Mutations in a nanobody designed against an HxlR family regulator

The target was an HxlR family transcriptional regulator from Chitinophaga.

Target sequence: MKGLMSDKAAVAEVNTGEKCSYENSQDAVRSIRDAFDAIQGRWTLPILISLAYEPKRFMQLSRDIPGISDKILSRELKQMEMNQLLCRTSSEEFSSVVEYALTQHGRSVEKLMKELKTWGDTHRKQILGR

Starting nanobody, numbered sequentially along the chain: DVQLVESGGGLVQPGGSLRLSCAYSGSFVYLISLDWYRQAPGKERELVAGIRVQALFGADSTNYADSVKGRFTISRDSAKNTVYLQMNSLKPEDTAVYYCNAGLWAGSEKRNYWGQGTQVTVSS

Predicted starting complex, target first:
């Protein structure tokens, strides 16, 4: 019984560590998938990049992002607002003027974008030599 | 809301050094600039040093009043939400109240926020 208690404790600790590592990997996959689901759309990163510099009206965003239709831009902005990456704002002076601005959550994507750019640059050199 | 609190002022002899700190708190999603201004008695408030904050992939840039170039250094620690002014080779004409200022988009408007100031006195 004494050896079983010591062995059980040691085995439980080891098993707990191994089980936690495998389950932590499954949790990590879910978390990474959630991040991609929030930002991997064709237009999501271009919109985030445009808004990183200043709040913008719809037409300013449309001009900043070549090739996006107004219908698609409107849909993407609504989806990004649902994901809390941006919000609509208005001034007290001109309540009919609506601008889009990053939230703090949307700004927090900046660190991820920098890491992705670094990795992407390295990857392109690896694959294409430039 | 945005708040700025200066510290590090005091009395110092000519040729001495001081380091001012400005802790800023609140929402800084669209930080544009972090500046130090000063105002001597009977004078207008003047820009001393500034940081223009660059979004995303650019580097911040700095600027200085001619009267302080080479003697003062502005820097920031974004992890601590703090901007610093290192003041070396202080002169009596540097005596002033020093103010921290932050420029940012607040909603759809550009706004500037000011600290209460910290006194710097350079006297023998």
């Amino acid at each position: 019984m004494k050896g079983l208690m010591s062995d059980k404790a040691a085995v439980a600790e080891v098993n707990t560590g191994e089980k936690c590592s495998y389950e932590n990997s499954q949790d990590a996959v879910r978390s990474i998938r959630d991040a991609f689901d929030a930002i991997q759309g064709r237009w999501t990163l271009p919109i985030l990049i445009s808004l990183a510099y200043e709040p913008k009206r719809f037409m300013q965003l449309s001009r900043d992002i070549p090739g996006i239709s107004d219908k698609i831009l409107s849909r993407e902005l609504k989806q990004m607002e649902m994901n809390q990456l941006l919000c609509r704002t208005s001034s007290e002076e001109f309540s009919s003027v609506v601008e889009y601005a990053l939230t703090q959550h949307g700004r927090s994507v900046e660190k991820l974008m920098k890491e992705l750019k670094t990795w992407g640059d390295t990857h392109r050199k690896q694959i294409l030599g430039r | 809301d945005v708040q700025l609190v200066e510290s590090g002022g005091g009395l110092v002899q000519p040729g001495g050094s001081l380091r001012l700190s400005c802790a800023y708190s609140g929402s800084f999603v669209y930080l544009i600039s972090l500046d130090w201004y000063r105002q001597a008695p009977g004078k207008e408030r003047e820009l001393v040093a500034g940081i223009r904050v660059q979004a995303l992939f650019g580097a911040d840039s700095t600027n200085y009043a001619d009267s302080v170039k080479g003697r003062f250094t502005i820097s920031r620690d974004s992890a601590k939400n703090t901007v610093y002014l290192q003041m070396n080779s202080l002169k009596p004409e540097d005596t002033a109240v020093y103010y921290c200022n932050a420029g940012l988009w607040a909603g759809s408007e550009k706004r500037n926020y000011w600290g209460q100031g910290t006194q710097v006195t350079v006297s023998s």

All structures and changes in binding reported here came from a computational model that assessed predicted interfaces, and none was measured.

The Y30E mutant was a far poorer predicted binder than the starting design, which remained the template (the best design so far). In CDR1, the nanobody's Y30 had hydrogen-bonded to the backbone of target L51 and L102 and packed against those residues and Y53, E54, P55 and A101. With glutamate, no reliable complex was predicted. A charged side chain without a ring probably suited this largely nonpolar site badly, especially beside the target's acidic E54.

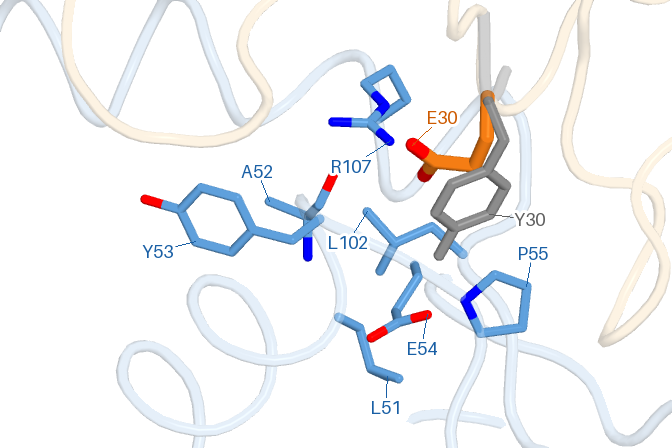
Y30E overlaid on the template's pose near target L51, Y53, E54 and L102, with the old side chain in gray, the new one in orange and target residues in blue. Throughout, dashed lines are the polar contacts of just the one model drawn; a bond that most other predictions lack is treated as absent in the text.

A55P, in CDR2, gave a far better predicted binder and became the template. Proline lay against target A52 and Y53, just as alanine had. New contacts appeared in CDR3, where S108 met target S90 and E109 hydrogen-bonded to the backbone of target E92. Proline restricts the backbone and may have held CDR2 in a favorable shape, although the local contacts alone did not explain the gain.

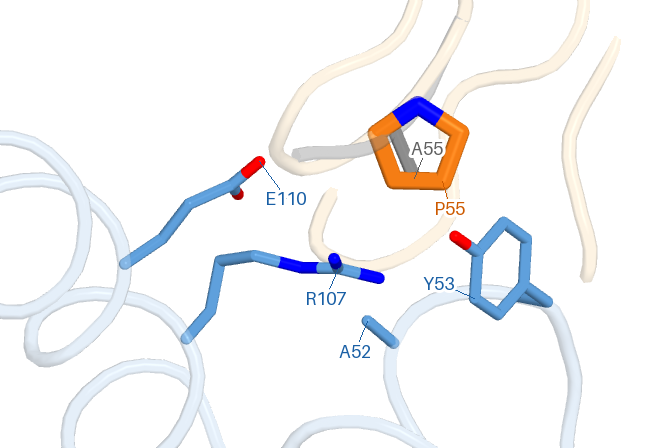
A55P with target A52, Y53, R107 and E110.

Combining Y30D+L56F+E109L produced a much poorer predicted binder. The nanobody shifted on the target. D30 left the tyrosine's site for a hydrogen bond to target Q104 and contact with R107, and the neighboring V29 lost its packing on target L102, T103 and Q104. In CDR2, F56 reached target L45, L48 and M113 but gave up leucine's contact with Y53 and its backbone hydrogen bond to K114. L109 removed a like-charge pairing with target E92, but also the hydrogen bond to that residue's backbone. Loss of the tyrosine was a plausible cause, though the mutations were not separated.

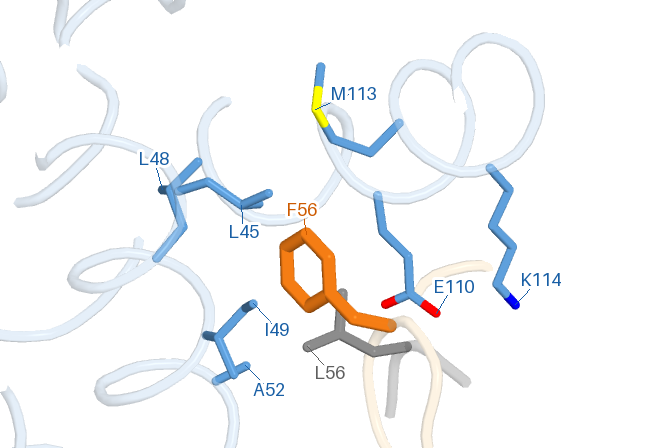
L56F with target L45, L48, I49, A52, E110 and M113.

The F28I+F57W mutant was a better predicted binder, and both mutations entered the template. In CDR1, F28 had made no consistent contact, and I28 only grazed target Q104. In CDR2, F57 had rested on target K114 and K117, whereas W57 lay against I49 and K117. The nanobody's Y30 also gained contact with target R107. The larger indole may have helped by spanning a hydrophobic residue and a lysine side chain, but its share of the gain could not be distinguished from that of I28.

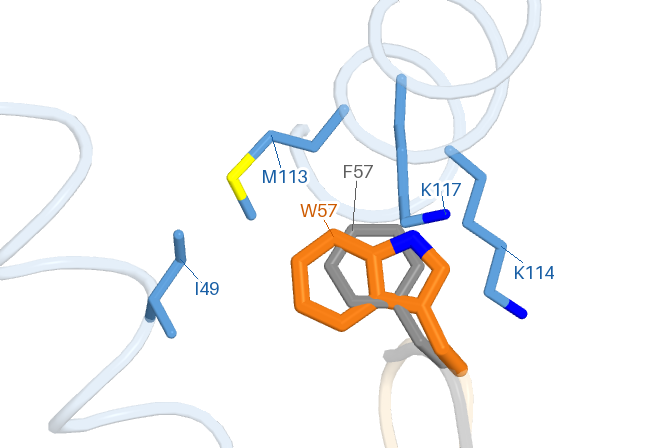
F57W with target I49, M113, K114 and K117.

With V29T+W105Y, the nanobody was a poorer predicted binder than the template. V29 had packed against target L102, T103, Q104 and R107. Threonine, similar in shape but polar, hydrogen-bonded to Q104 and kept the backbone hydrogen bond to R107, but lost T103. In CDR3, Y105 preserved tryptophan's packing on target E54 and P55 and added a hydrogen bond to E54. Further along that loop, S108 lost contact with target S91, and E109 lost its hydrogen bond to the target E92 backbone and approached the like-charged E93. The added hydrogen bonds apparently did not offset these losses.

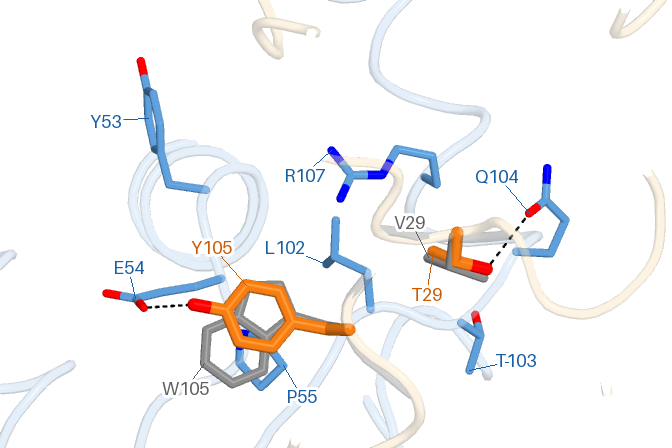
V29T+W105Y with target E54, P55, L102, T103, Q104 and R107.

W105Y alone was about as good a predicted binder as the template, which was retained. Tyrosine again covered target E54 and P55 and hydrogen-bonded to E54, so either aromatic side chain appeared adequate on this target loop. The result pointed to V29T as the likely liability in the preceding mutant.

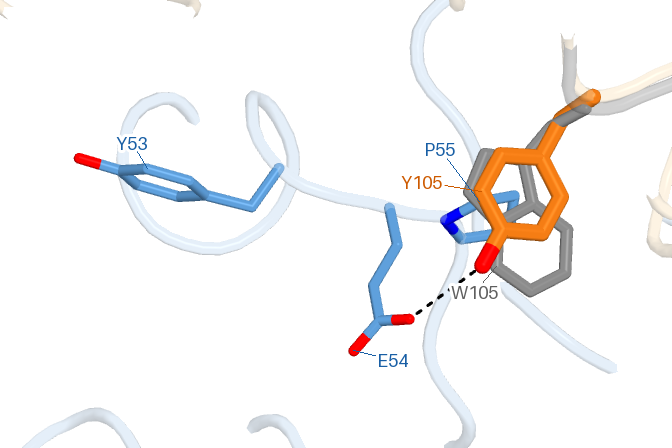
W105Y with target Y53, E54 and P55.

The Y30F+P55D mutant proved a far poorer predicted binder. No dependable pose was obtained, so its contacts could not be assessed. Phenylalanine kept the ring at nanobody position 30 but lacked the hydroxyl that presumably bonded to the backbone of target L51 and L102. Aspartate replaced the rigid proline with a charge where the nanobody had packed on target A52 and Y53. Either change could have been responsible.

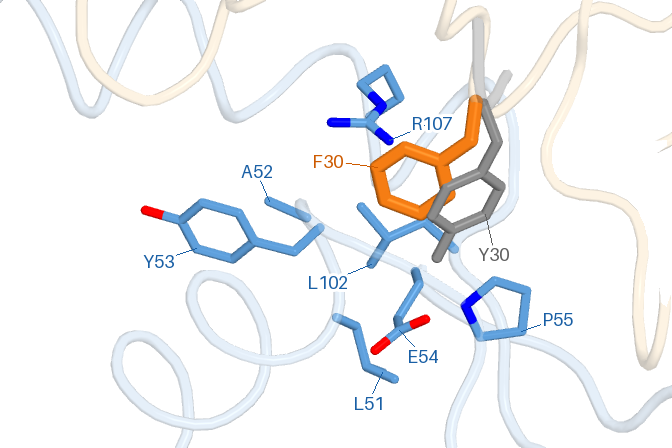
Y30F overlaid on the template's pose near target L51, Y53, E54, P55 and L102.

V29T+P55N resulted in a much poorer predicted binder. T29 hydrogen-bonded to target Q104 but no longer packed on L102 or T103. N55 exchanged proline's packing on target A52 and Y53 for hydrogen bonds to the A52 backbone and R107. The nanobody's Y30 also lost packing on target L51 and R107, and S108 lost target S91. Both mutations traded nonpolar contact for polar bonds, which may not have repaid the cost of stripping water from the new groups.

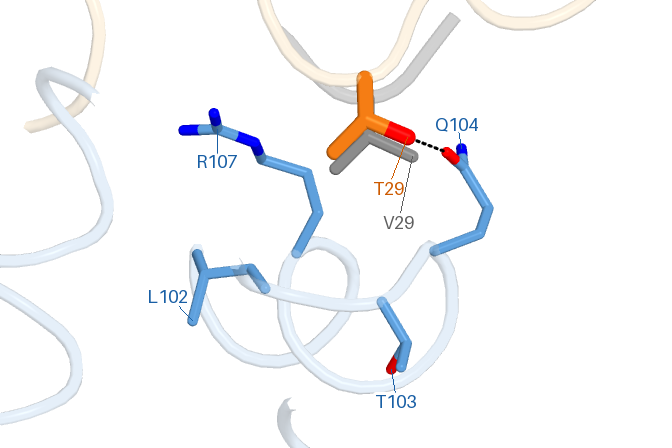
V29T with target L102, T103, Q104 and R107.

The CDR2 mutations L56W+W57F made the nanobody a far poorer predicted binder. L56 had sat among the target's helical residues I49, A52, Y53 and E110. W56 kept the backbone hydrogen bonds to target E110 and K114 and reached L48 and M113, but lost A52 and Y53, the latter pair of contacts only partly echoed by Y30 newly touching target A52. F57 returned to target K114 and K117 and gave up I49. Because phenylalanine at position 57 had been tolerated in earlier templates, the bulk of W56 was the likelier main cause.

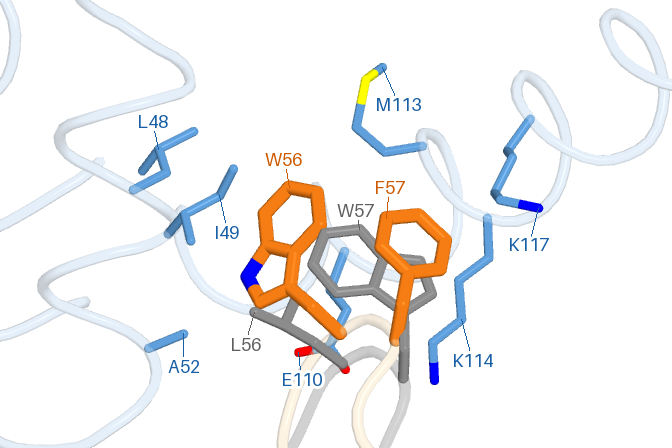
L56W+W57F with target L48, I49, A52, E110, M113, K114 and K117.

Y30F+G107R+S108R yielded a much poorer predicted binder. The model could not place it on the target with confidence. In the template's CDR3, G107 had lightly brushed target P55 and T89, while S108 had packed on target S90 and S91 and hydrogen-bonded to E99. Arginines may have been too large here despite the acidic residues nearby. The mutant also lacked the Y30 hydroxyl, so the effect could not be assigned to CDR3 alone.

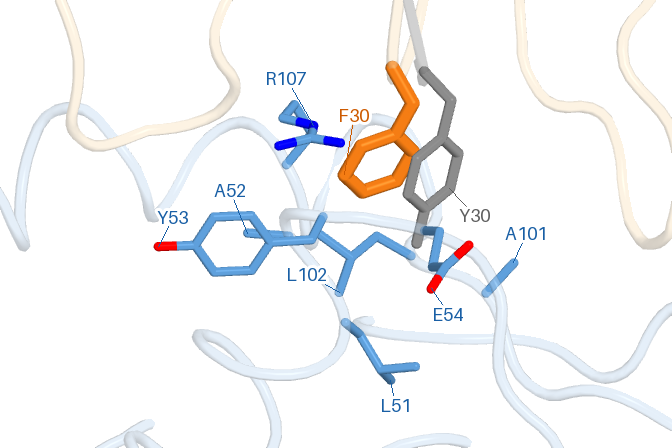
Y30F overlaid on the template's pose near target L51, Y53, E54, A101 and L102.

The G107A+S108T mutant was a far poorer predicted binder. Each mutation added only a methyl group, yet T108 lost serine's contacts with target S90, S91 and E99 and merely grazed T89. A107 lay loosely near target L102 and Q104 instead of P55 and T89, and the nanobody's V29 lost contact with target Q104. This CDR3 segment seemed to depend on glycine's backbone freedom, serine's small size, or both.

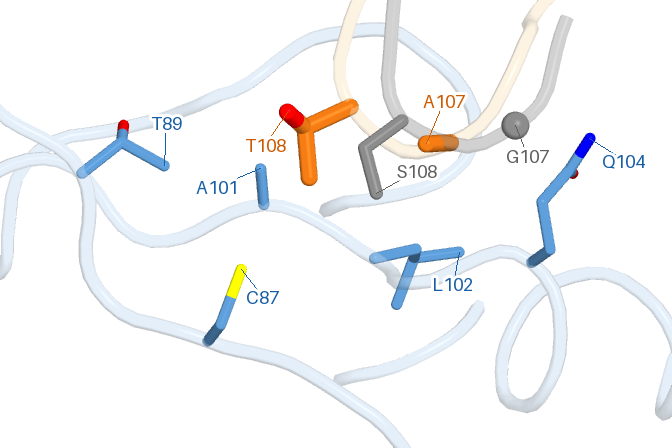
G107A+S108T with target C87, T89, A101, L102 and Q104, the template being overlaid on the mutant's pose.

Introducing S108R+R111Y into CDR3 gave a much poorer predicted binder. No credible pose emerged. The mutations removed the serine that had hydrogen-bonded to target E99 and the arginine that had formed a salt bridge with target E92. Crowding at position 108 and loss of the charge pair were both reasonable explanations.

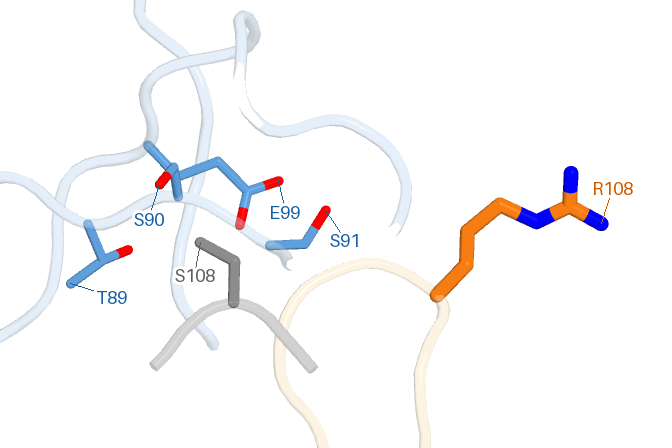
S108R overlaid on the template's pose near target T89, S90, S91 and E99.

On its own, Y30S was a far poorer predicted binder than the template. Serine touched only target R107 and formed none of tyrosine's hydrogen bonds to the L51 and L102 backbone. The nanobody moved, bringing its W105 onto target R107, while V29 lost its packing on target L102 and T103 and its backbone hydrogen bond to R107. A hydroxyl alone was evidently insufficient, probably because the ring both filled the site and carried the hydroxyl within reach of the target backbone.

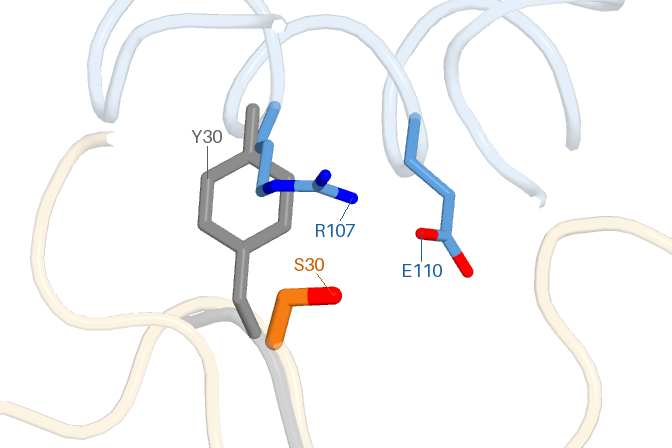
Y30S with target R107 and E110, the template being overlaid on the mutant's pose.

The pair L56F+G107L made for a much poorer predicted binder. F56 kept the backbone hydrogen bonds to target E110 and K114 and gained L45 and M113, but again lost Y53. L107 made only slight contact with target S91, so its added bulk found little to pack against. The nanobody's Y30 lost target R107, and E109 lost its hydrogen bond to the target E92 backbone. Enlarging either position may have unsettled the neighboring loops.

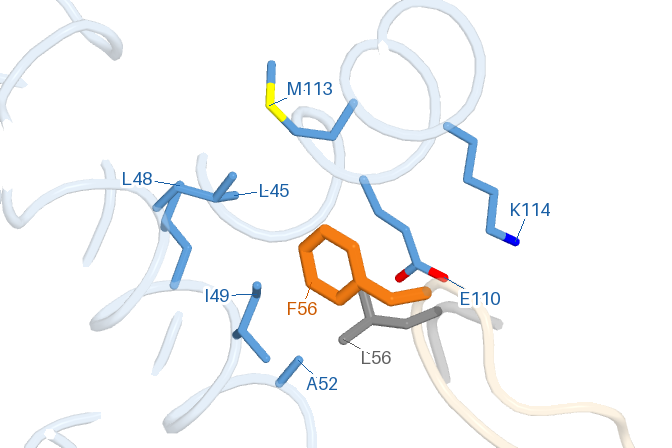
L56F with target L45, I49, A52, E110, M113 and K114.

I32L+G58D+W105Y produced a better predicted binder, and all three mutations were carried into the template. Neither isoleucine nor leucine at CDR1 position 32 made steady contact with the target. In CDR2, D58 accepted a hydrogen bond from target Y53, where glycine had made no consistent contact. Y105 packed on target E54 and P55 and hydrogen-bonded to E54, as before. Since W105Y alone had been neutral, the new D58 bond was an attractive explanation, but an indirect effect of L32 or a joint effect remained possible.

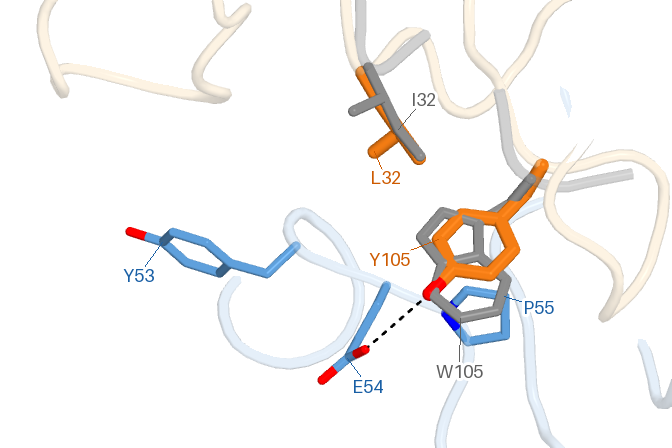
I32L+W105Y with target Y53, E54 and P55.

The L56W+W57F+L104I mutant was a far poorer predicted binder than this template. W56 gained target M113 but lost A52, Y53 and the backbone hydrogen bond to K114, and F57 again exchanged target I49 for K114. CDR3 position 104 had no steady target contact with either side chain, although S108 and E109 lost their packing on the target's S90–S91 segment. The result resembled that of L56W+W57F, so L104I was not needed to account for it.

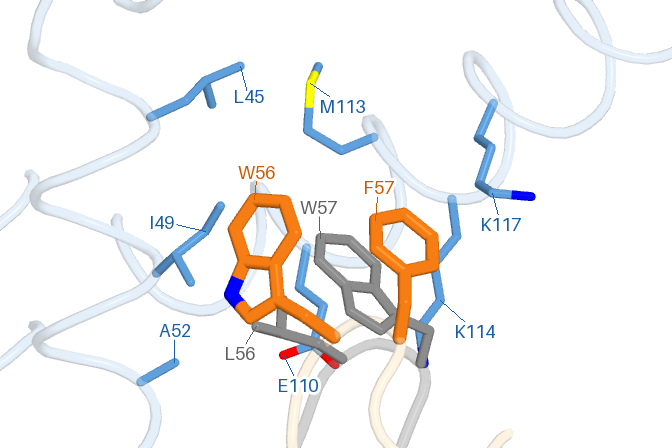
L56W+W57F with target L45, I49, A52, E110, M113, K114 and K117.

The best design overall carried F28I+I32L+A55P+F57W+G58D+W105Y. It was a far better predicted binder than the starting nanobody, and its interface was modelled with confidence.

Final nanobody: DVQLVESGGGLVQPGGSLRLSCAYSGSIVYLLSLDWYRQAPGKERELVAGIRVQPLWDADSTNYADSVKGRFTISRDSAKNTVYLQMNSLKPEDTAVYYCNAGLYAGSEKRNYWGQGTQVTVSS

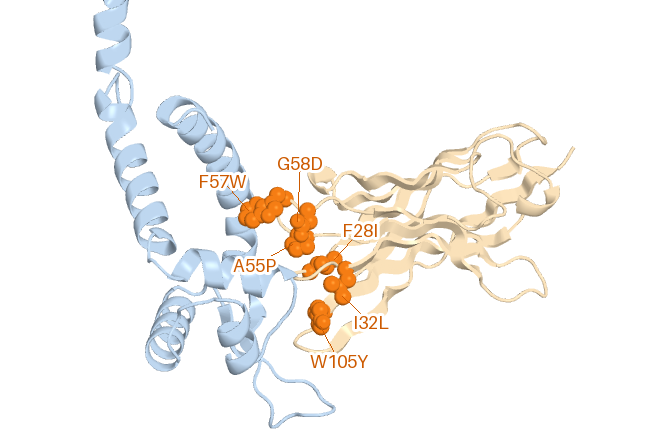
The final complex, with the target in pale blue, the nanobody in pale orange and side chains that differ from the start as orange spheres.

Against this target, the predictions favored a CDR1 anchored by tyrosine at position 30, with its ring packed between target L51 and L102 and its hydroxyl able to reach their backbone. Beside it they favored the nonpolar V29 on target L102 to Q104. In CDR2 they favored proline at 55 against target A52 and Y53, and leucine at 56 among target I49, A52, Y53 and E110. Tryptophan at 57, on target I49 and K117, and aspartate at 58, bonded to target Y53, belonged to improved designs but were never tested alone. In CDR3, either tryptophan or tyrosine at 105 suited target E54 and P55. The best designs kept the small G107 and S108 near target T89 to S91 and E99, with E109 bonded to the target backbone at E92 and R111 paired with that residue's charge.

The predictions disfavored every mutant that replaced nanobody Y30, made position 29 or 55 polar, put an aromatic residue at 56, or enlarged 107 or 108. Apart from Y30E and Y30S, these mutations were seen only in combinations, so their individual costs were less certain. Extra hydrogen bonds or hydrophobic contacts generally did not improve predicted binding when they came at the expense of existing packing.